Target, the UPF0235 protein IPM54_15470 from Polyangiaceae: MSQPPNSLPGEWDRLEVSERAGAVRFSVHVRPRSSRSAIIGVRDGSLDVALTSPPAEGAANDELRKLLARAFEVTRRDVNIIVGLASRSKLIEINGITPALVRELLSKAKR

Starting binder, a nanobody (VHH): QVQLQESGGGLVQPGGSLRLSCAASGTSFRLPYMGWYRQAPGKERELVASISIDGDTDYAESVEGRFTISRDNVKNTLYLQMNSLKPEDTAMYYCRDFLYDSWGQGTQVTVSS

The two are predicted to dock like this:
Amino acid sequence: MSQPPNSLPGEWDRLEVSERAGAVRFSVHVRPRSSRSAIIGVRDGSLDVALTSPPAEGAANDELRKLLARAFEVTRRDVNIIVGLASRSKLIEINGITPALVRELLSKAKR
Amino acid sequence: QVQLQESGGGLVQPGGSLRLSCAASGTSFRLPYMGWYRQAPGKERELVASISIDGDTDYAESVEGRFTISRDNVKNTLYLQMNSLKPEDTAMYYCRDFLYDSWGQGTQVTVSS
């Protein structure tokens, strides 16, 4: 018996999230020079994010940390860019949350 | 689980070339970030090159211009083309997936006359 498609888990279930040692990891793809700082959706298993900063390493990375800290209700020190400091594709590690909480908070942030 | 298997290592003379491959398998076939590390005897494991699923690359200064990282997302395979090899490149080379923090068993590269 099939279920109605309108109740399916949405976009956020497609985010590839790993968990290790009390931290989560996921990838982010940055769209620089956007009109606003916002989480857009999921693209190819990665979190798609718009930032207002140009792609310069420092400014964009600071803006990204602030955006993610707000969305996941953690401090900026909890948000680590572990690979891709100079790239639009970045791997993020956040301590103190779970994959389930990541998806829950993303769902709330889009409201 | 991501499973990684390296191949392509060997003995080569200075100035020679090798191409390393890393086959990835498991529950995720679209890994967002992968890389090659190396560890020489008595030294710490160091990042050699990394590549994102979008093709963004980064290289250690010591290998830039000589090594090229690439990936084939259809075959789920990571590559490292190593040219102009030097004795200092002698090391065990490891494939890594950054998302699940998975490592291969390593493949030995030895550059010697």
């Amino acid at each position: 018996m099939s279920q109605p498609p309108n109740s399916l888990p949405g976009e956020w279930d497609r985010l590839e999230v790993s968990e290790r040692a009390g931290a989560v990891r996921f990838s982010v793809h940055v769209r620089p020079r956007s009109s606003r700082s916002a989480i857009i959706g999921v693209r190819d298993g990665s979190l798609d994010v718009a930032l207002t900063s140009p792609p310069a390493e420092g400014a964009a990375n600071d803006e990204l940390r602030k955006l993610l800290a707000r969305a996941f209700e953690v401090t900026r020190r909890d948000v680590n860019i572990i690979v891709g400091l100079a790239s639009r594709s970045k791997l993020i590690e956040i301590n103190g949350i779970t994959p389930a909480l990541v998806r829950e908070l993303l769902s709330k942030a889009k409201r | 689980q991501v499973q990684l298997q390296e191949s392509g290592g060997g003995l080569v003379q200075p100035g020679g070339s090798l191409r390393l491959s890393c086959a990835a398998s498991g529950t995720s076939f679209r890994l967002p970030y992968m890389g090659w590390y190396r560890q020489a005897p008595g030294k710490e494991r160091e990042l050699v090159a990394s590549i994102s699923i979008d093709g963004d690359t980064d290289y250690a200064e010591s290998v830039e211009g000589r090594f090229t990282i690439s990936r084939d997302n259809v075959k789920n395979t990571l590559y490292l083309q190593m040219n102009s090899l030097k004795p200092e490149d002698t090391a065990m080379y490891y494939c890594r997936d950054f998302l699940y923090d998975s490592w291969g068993q390593g493949t030995q590269v030895t550059v010697s006359s």

The site is a patch of strands, including target S18, R20, R25, S27, V83, S89, K90 and L91, bordered by loop residues such as E16, D44, G84 and S87. Initially, binder Y33 in CDR1 lies against V83, G84, S89 and K90, while CDR2 hydrogen-bonds to H29, S87 and S89. In CDR3, the backbones of F98 and L99 bond to target R25 and S18, and D101 pairs with target R20. Numbering is sequential along each chain and follows no antibody scheme.

All structures and binding outcomes here are computational predictions, not measurements. Each variant is built on and compared with the best design so far, called the current lead.

## Variant 1: D54N and D101E

With D54N and D101E present, the binder's hold is predicted to loosen. In CDR2, N54 keeps the hydrogen bond to target H29 but loses the one to S89. In CDR3, the longer E101 retains the salt bridge to target R20 and adds one to R25, but shifts its packing from R20 to R25. This variant alone cannot separate the swaps, and the starting design remains the lead.

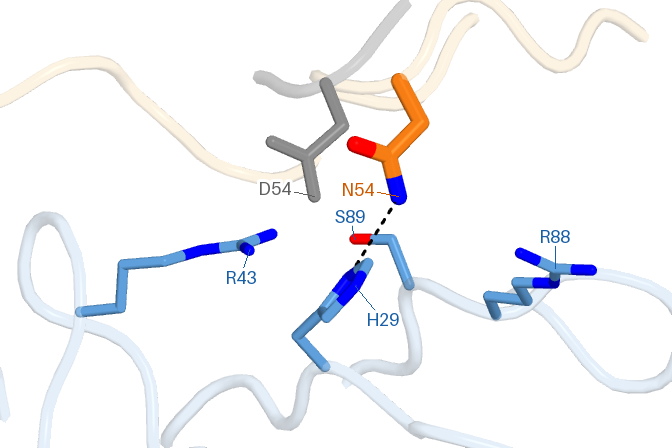
D54N near target H29, R43, R88 and S89, with the old side chain gray, the new one orange and target residues blue. Only one of the repeated predictions is pictured each time, with dashes for its possible hydrogen bonds; only those that persist from model to model count as bonds in the text.

## Variant 2: S52L

S52L is predicted to be unfavorable for binding. This CDR2 swap trades a hydrogen bond to target S89 for nonpolar contact with V83, and binder D54 switches from target H29 to S87. In this background, the new packing apparently does not repay the disturbed polar contacts. The swap is dropped.

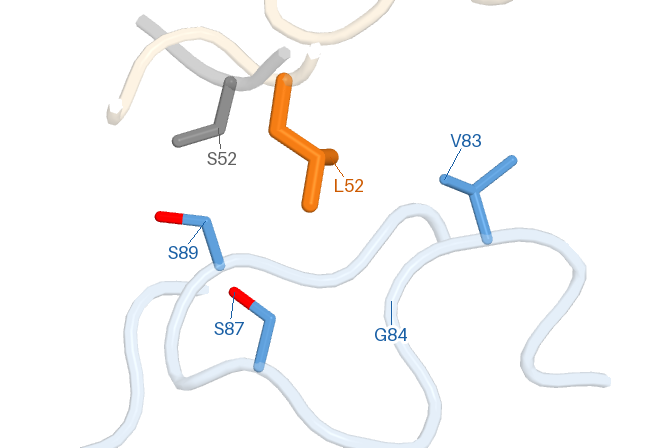
S52L beside target V83, G84, S87 and S89.

## Variant 3: L99R

The computed change in binding for L99R is a large decrease. Binder L99 nestles among target E16, S18, R25 and L91, whereas the arginine variant cannot be placed reliably. A positive charge beside R25 and the nonpolar L91 is a plausible cause. L99 stays.

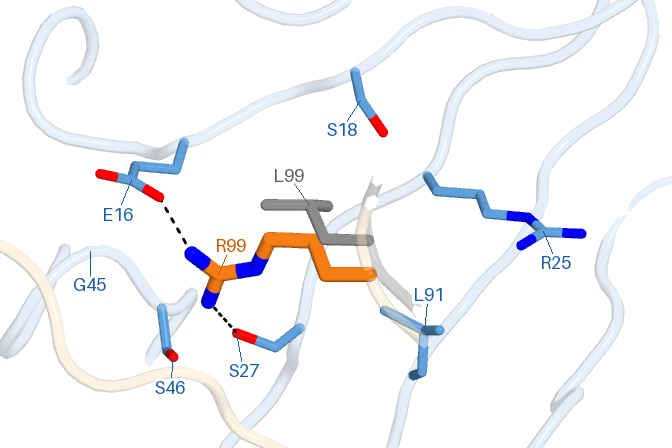
L99R among target E16, S18, R25 and L91.

## Variant 4: S52G and Y100T

Given S52G and Y100T, the modelled hold loosens sharply. Glycine removes the hydroxyl that bonds to target S89, and threonine replaces the CDR3 ring that rests against S18 and bonds to E16. No dependable binding arrangement emerges, and either loss could be responsible. Neither swap is kept.

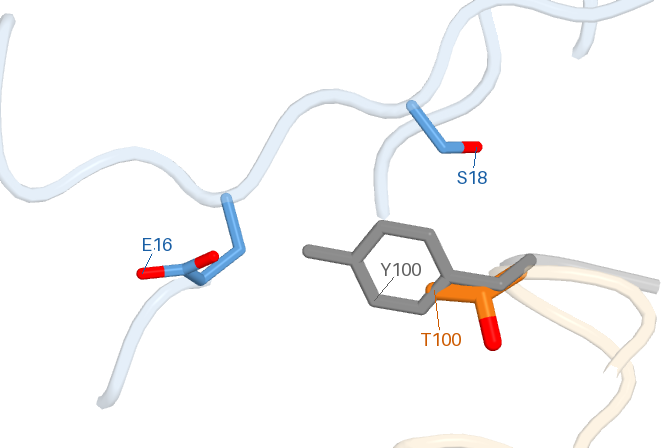
Y100T next to target E16 and S18.

## Variant 5: D54N

D54N alone is predicted to be favorable for binding. N54 again keeps target H29 and gives up S89. Binder Y33 exchanges contact with target G84 for L91, and binder D56 moves from S87 to S89. Better seating of Y33, or removal of a charge at the interface, may explain the gain, and the comparison implicates D101E in variant 1. This design becomes the current lead.

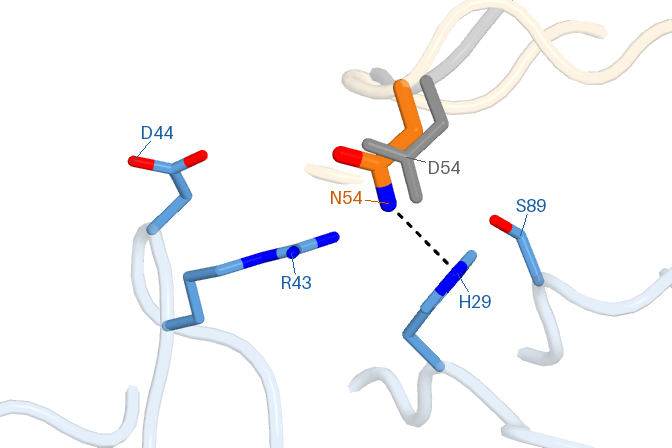
D54N with target H29, R43, D44 and S89.

## Variant 6: Y33S and Y100K

For Y33S with Y100K, the predicted effect is a steep fall in binding. In the lead, Y33 covers target V83, S89, K90 and L91, and Y100 lies against S18. With a small polar residue and a flexible cation in their places, the model finds no convincing complex. Lost aromatic surface is a likely reason, though the swaps are not separable. Both are discarded.

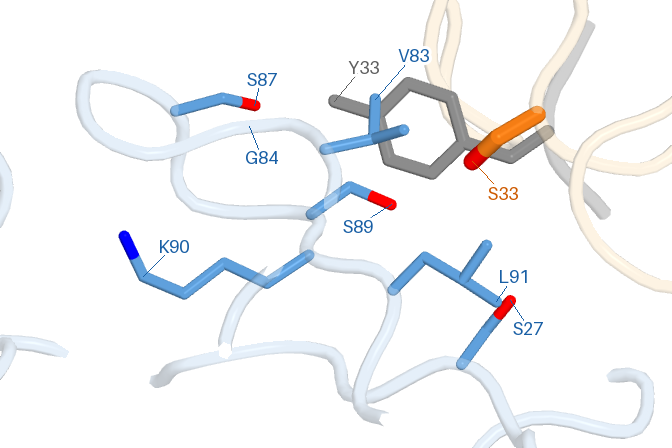
Y33S facing target V83, S89, K90 and L91.

## Variant 7: F98Y

With F98Y, the hold is expected to loosen greatly. Y98 preserves the backbone bond to target R25 and the contact with V83, but binder Y33 leaves L91, and binder S52 and D56 lose their bonds to S89. The added hydroxyl may fit poorly in this nonpolar spot and displace its neighbors. F98 is retained.

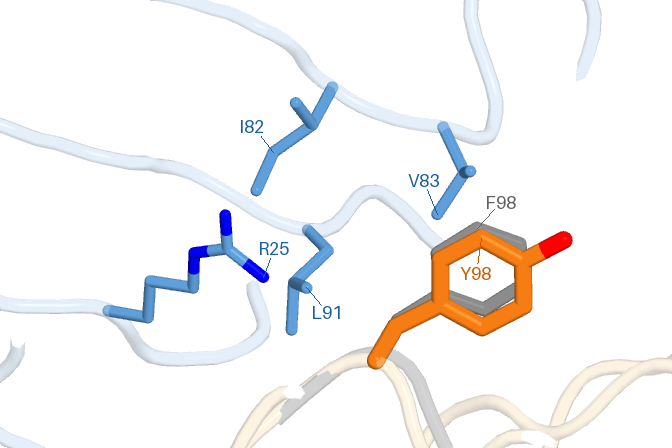
F98Y near target R25, I82, V83 and L91.

## Variant 8: F29S and P32Y

The CDR1 pair F29S and P32Y is favorable for predicted binding. Binder F29 touches target E16, while S29 has no lasting contact. Y32 gives up the proline's contact with target S27 and instead lies against E16 and hydrogen-bonds to it. Binder L99 also gains contact with E16 and L91, and Y100 bonds to E16. Fuller engagement of this glutamate may underlie the gain, although neither swap is isolated. Both enter the current lead.

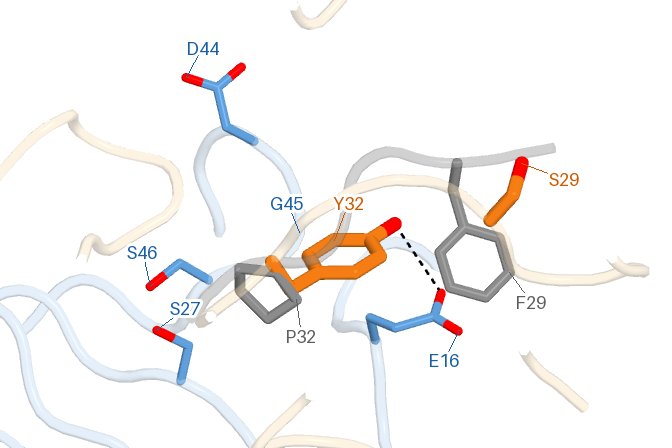
P32Y and F29S with target E16, S27, D44 and G45.

## Variant 9: Y33F

Y33F produces essentially no change in computed binding. Phenylalanine loses the hydrogen bond to the backbone of target S89 but still covers V83, S89, K90 and L91. The ring therefore seems to matter more than its hydroxyl. The lead keeps Y33.

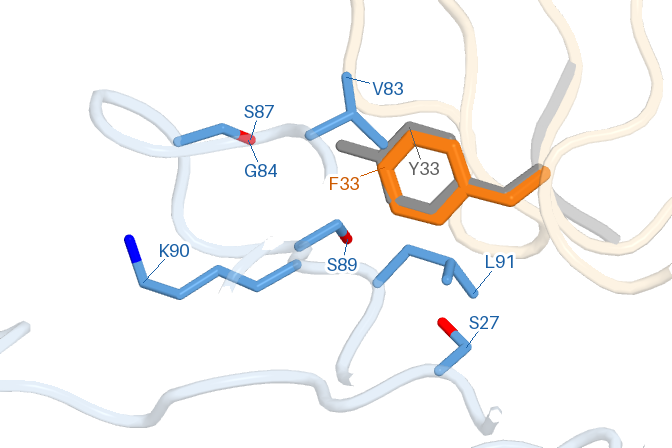
Y33F against target V83, S89, K90 and L91.

## Variant 10: F98Y

When F98Y is placed in the updated lead, the predicted hold loosens markedly. F98 here touches both target V83 and L91, while Y98 keeps only V83, along with the backbone bond to R25. Binder Y33 and S52 both lose their bonds to target S89, again suggesting that the hydroxyl unsettles the surrounding interface. The swap is set aside.

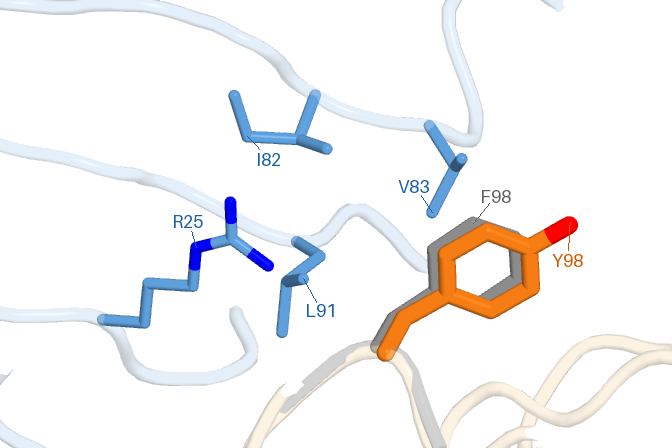
F98Y beside target R25, V83 and L91.

## Variant 11: Y33E and F98L

Y33E with F98L is strongly unfavorable for modelled binding. E33 bonds to target S27 but forfeits the ring's contacts with V83, S89, K90 and L91. L98 keeps R25 and V83 but loses L91, as does binder L99. Uncovering this largely nonpolar patch probably costs more than the new bond returns, with each swap's share unknown. The lead is unchanged.

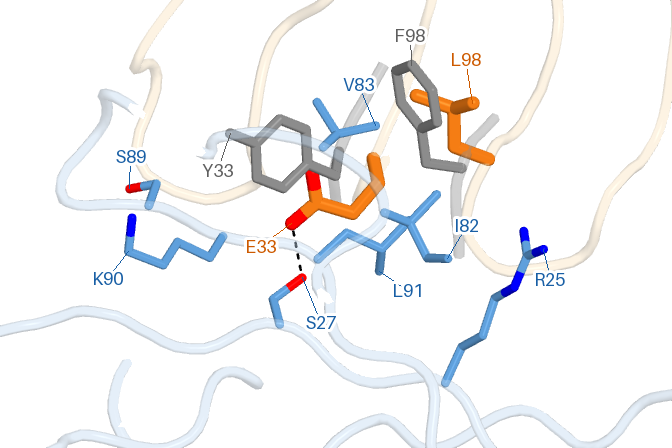
Y33E and F98L with target R25, S27, V83 and L91.

## Variant 12: R30K and F98Y

The predicted change for R30K with F98Y is a decrease in binding. In CDR1, R30 only grazes target D44, whereas K30 forms a salt bridge with it and bonds to its backbone. Y98 again loses target L91, and binder Y33, S52 and D56 lose their bonds to S89. The decline is milder than for F98Y alone on this lead, so K30 may partly compensate. Neither swap is carried forward.

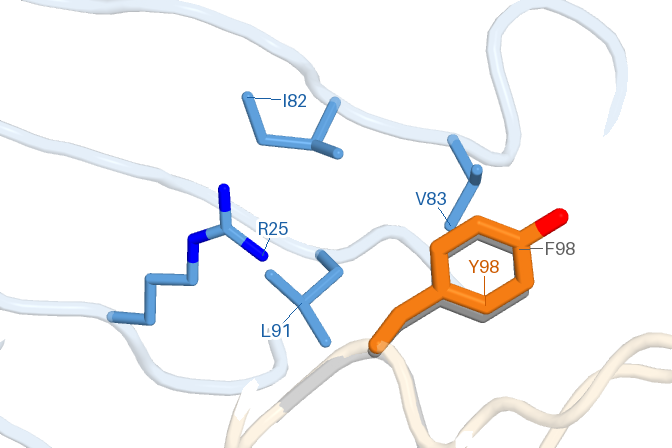
F98Y with target R25, I82, V83 and L91.

## Variant 13: S52L and Y100W

Provided S52L and Y100W are both present, the hold is predicted to tighten. L52 again trades the bond to target S89 for contact with V83. W100 loses the tyrosine's bond to target E16 but lays a broader ring against E16 and S18. Binder Y33 shifts away from S89 and bonds to target S27 and the K90 backbone. Because S52L alone scores as a loss on the starting design, the gain could reflect W100, the changed background or the combination. Both swaps join the current lead.

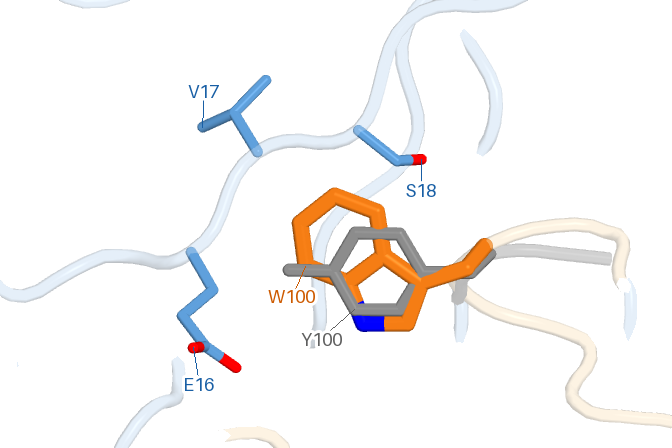
Y100W alongside target E16, V17 and S18.

## Variant 14: Y33E

Y33E alone is highly unfavorable for predicted binding. Glutamate keeps the bond to target S27 and contact with L91, but loses the packing against S27, V83 and K90 and the bond to the K90 backbone. Together with the tolerance of Y33F, this suggests that the position needs a broad ring more than a hydrogen-bonding group. Y33 stays.

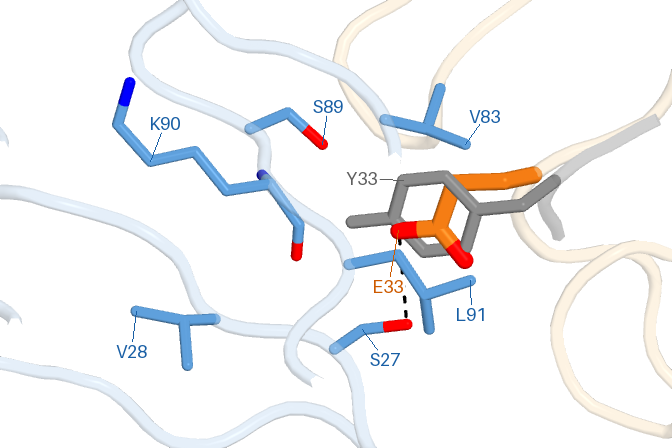
Y33E near target S27, V83, K90 and L91.

## Variant 15: L99Q

Computed binding drops heavily with L99Q. Leucine fits against target S18, R25 and L91, while the glutamine variant has no trustworthy placement. Glutamine is uncharged and similar in size, so the result points to a need for leucine's nonpolar, branched shape. The swap is not adopted.

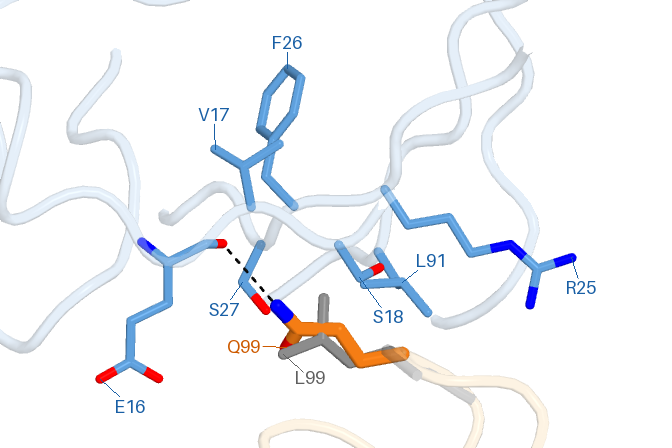
L99Q among target S18, R25, S27 and L91.

## Variant 16: L52M

With L52M, the modelled hold stays about the same. Methionine keeps contact with target V83 and extends to G84, and binder Y33 regains contact with S89. Either aliphatic side chain appears adequate in this background, and the lead retains L52.

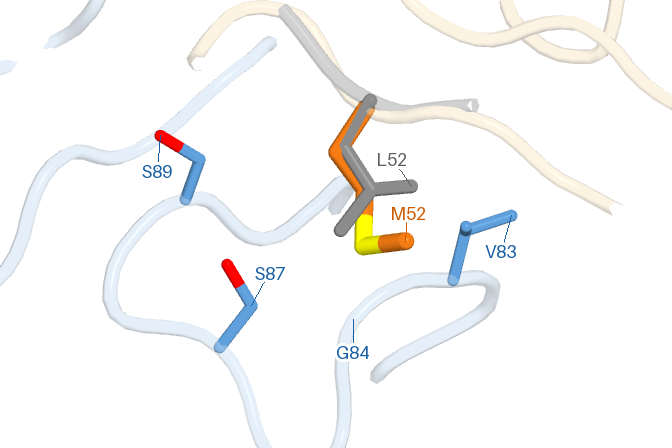
L52M beside target V83 and G84.

## Variant 17: S28Y and L52W

S28Y with L52W is predicted to be very unfavorable for binding. In CDR1, S28 hydrogen-bonds to target E16, which Y28 hardly reaches. W52 spreads over target V83, S89 and K90, while binder Y33 loses its bonds to S27 and the K90 backbone. The bulky indole may crowd Y33, but the lost E16 bond could also contribute. Both swaps are dropped.

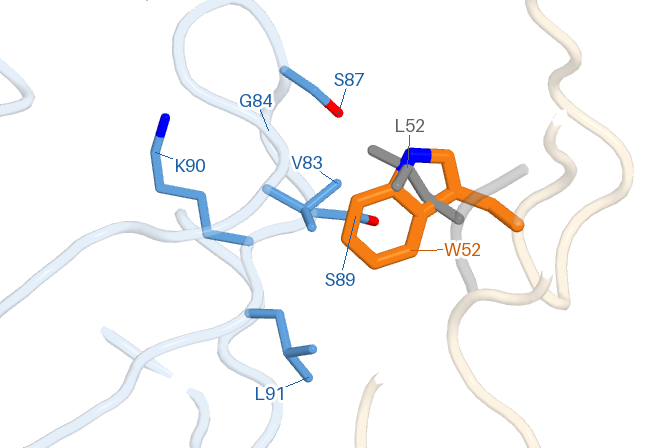
L52W against target V83, S89 and K90.

## Variant 18: L52F and L99Y

For L52F with L99Y, the expected change is a large decrease in binding. Rings replace the leucines that meet target V83 and the S18, R25 and L91 cluster, and the binder's position becomes too uncertain to assign contacts. Excess bulk at either position is a possible cause. The lead keeps both leucines.

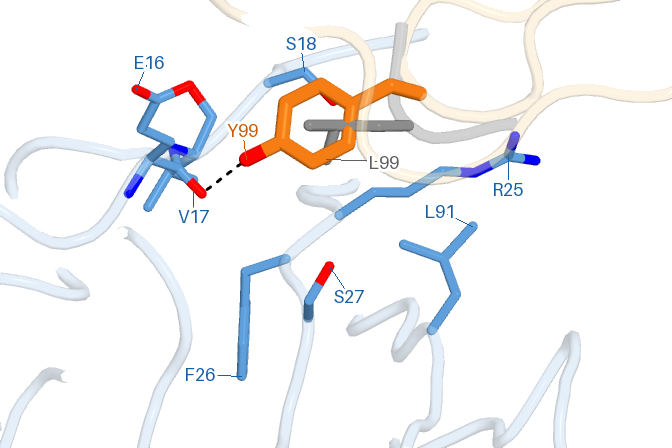
L99Y near target S18, R25, S27 and L91.

## Final design and preferences of the site

The best design is variant 13, which carries F29S, P32Y, S52L, D54N and Y100W. Its interface is modelled with confidence, and its predicted binding is far better than that of the starting design.

Final sequence: QVQLQESGGGLVQPGGSLRLSCAASGTSSRLYYMGWYRQAPGKERELVASILINGDTDYAESVEGRFTISRDNVKNTLYLQMNSLKPEDTAMYYCRDFLWDSWGQGTQVTVSS

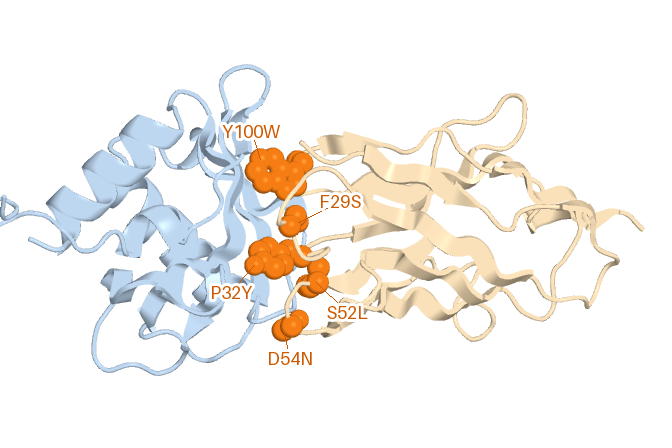
The whole final complex, with the target pale blue, the binder pale orange and side chains that differ from the start as orange spheres.

The predictions favor an interface carried by binder positions 33, 98 and 99 over target V83, L91 and their neighbors. Position 33 suits an aromatic ring, either tyrosine or, where tested, phenylalanine. Position 98 favors phenylalanine and position 99 leucine, with their backbones bonded to target R25 and S18.

Around this core, the favored design has tryptophan at 100 against target E16 and S18, leucine or methionine at 52 against V83, neutral asparagine at 54 near S87 and S89, and aspartate at 101 paired with R20. Binder S28 bonds to target E16 and D56 to S87. S29 and Y32 are supported only as a pair, as are L52 and W100.

The clearest things to avoid, according to the predictions, are glutamate at 33, an added hydroxyl at 98, and arginine or glutamine at 99. Large rings at 52, tyrosine at 28 or 99, threonine or lysine at 100 and glutamate at 101 are also suspect, though each appears only alongside another swap. Added hydrogen bonds or salt bridges do not make up for a disturbed nonpolar core in these models.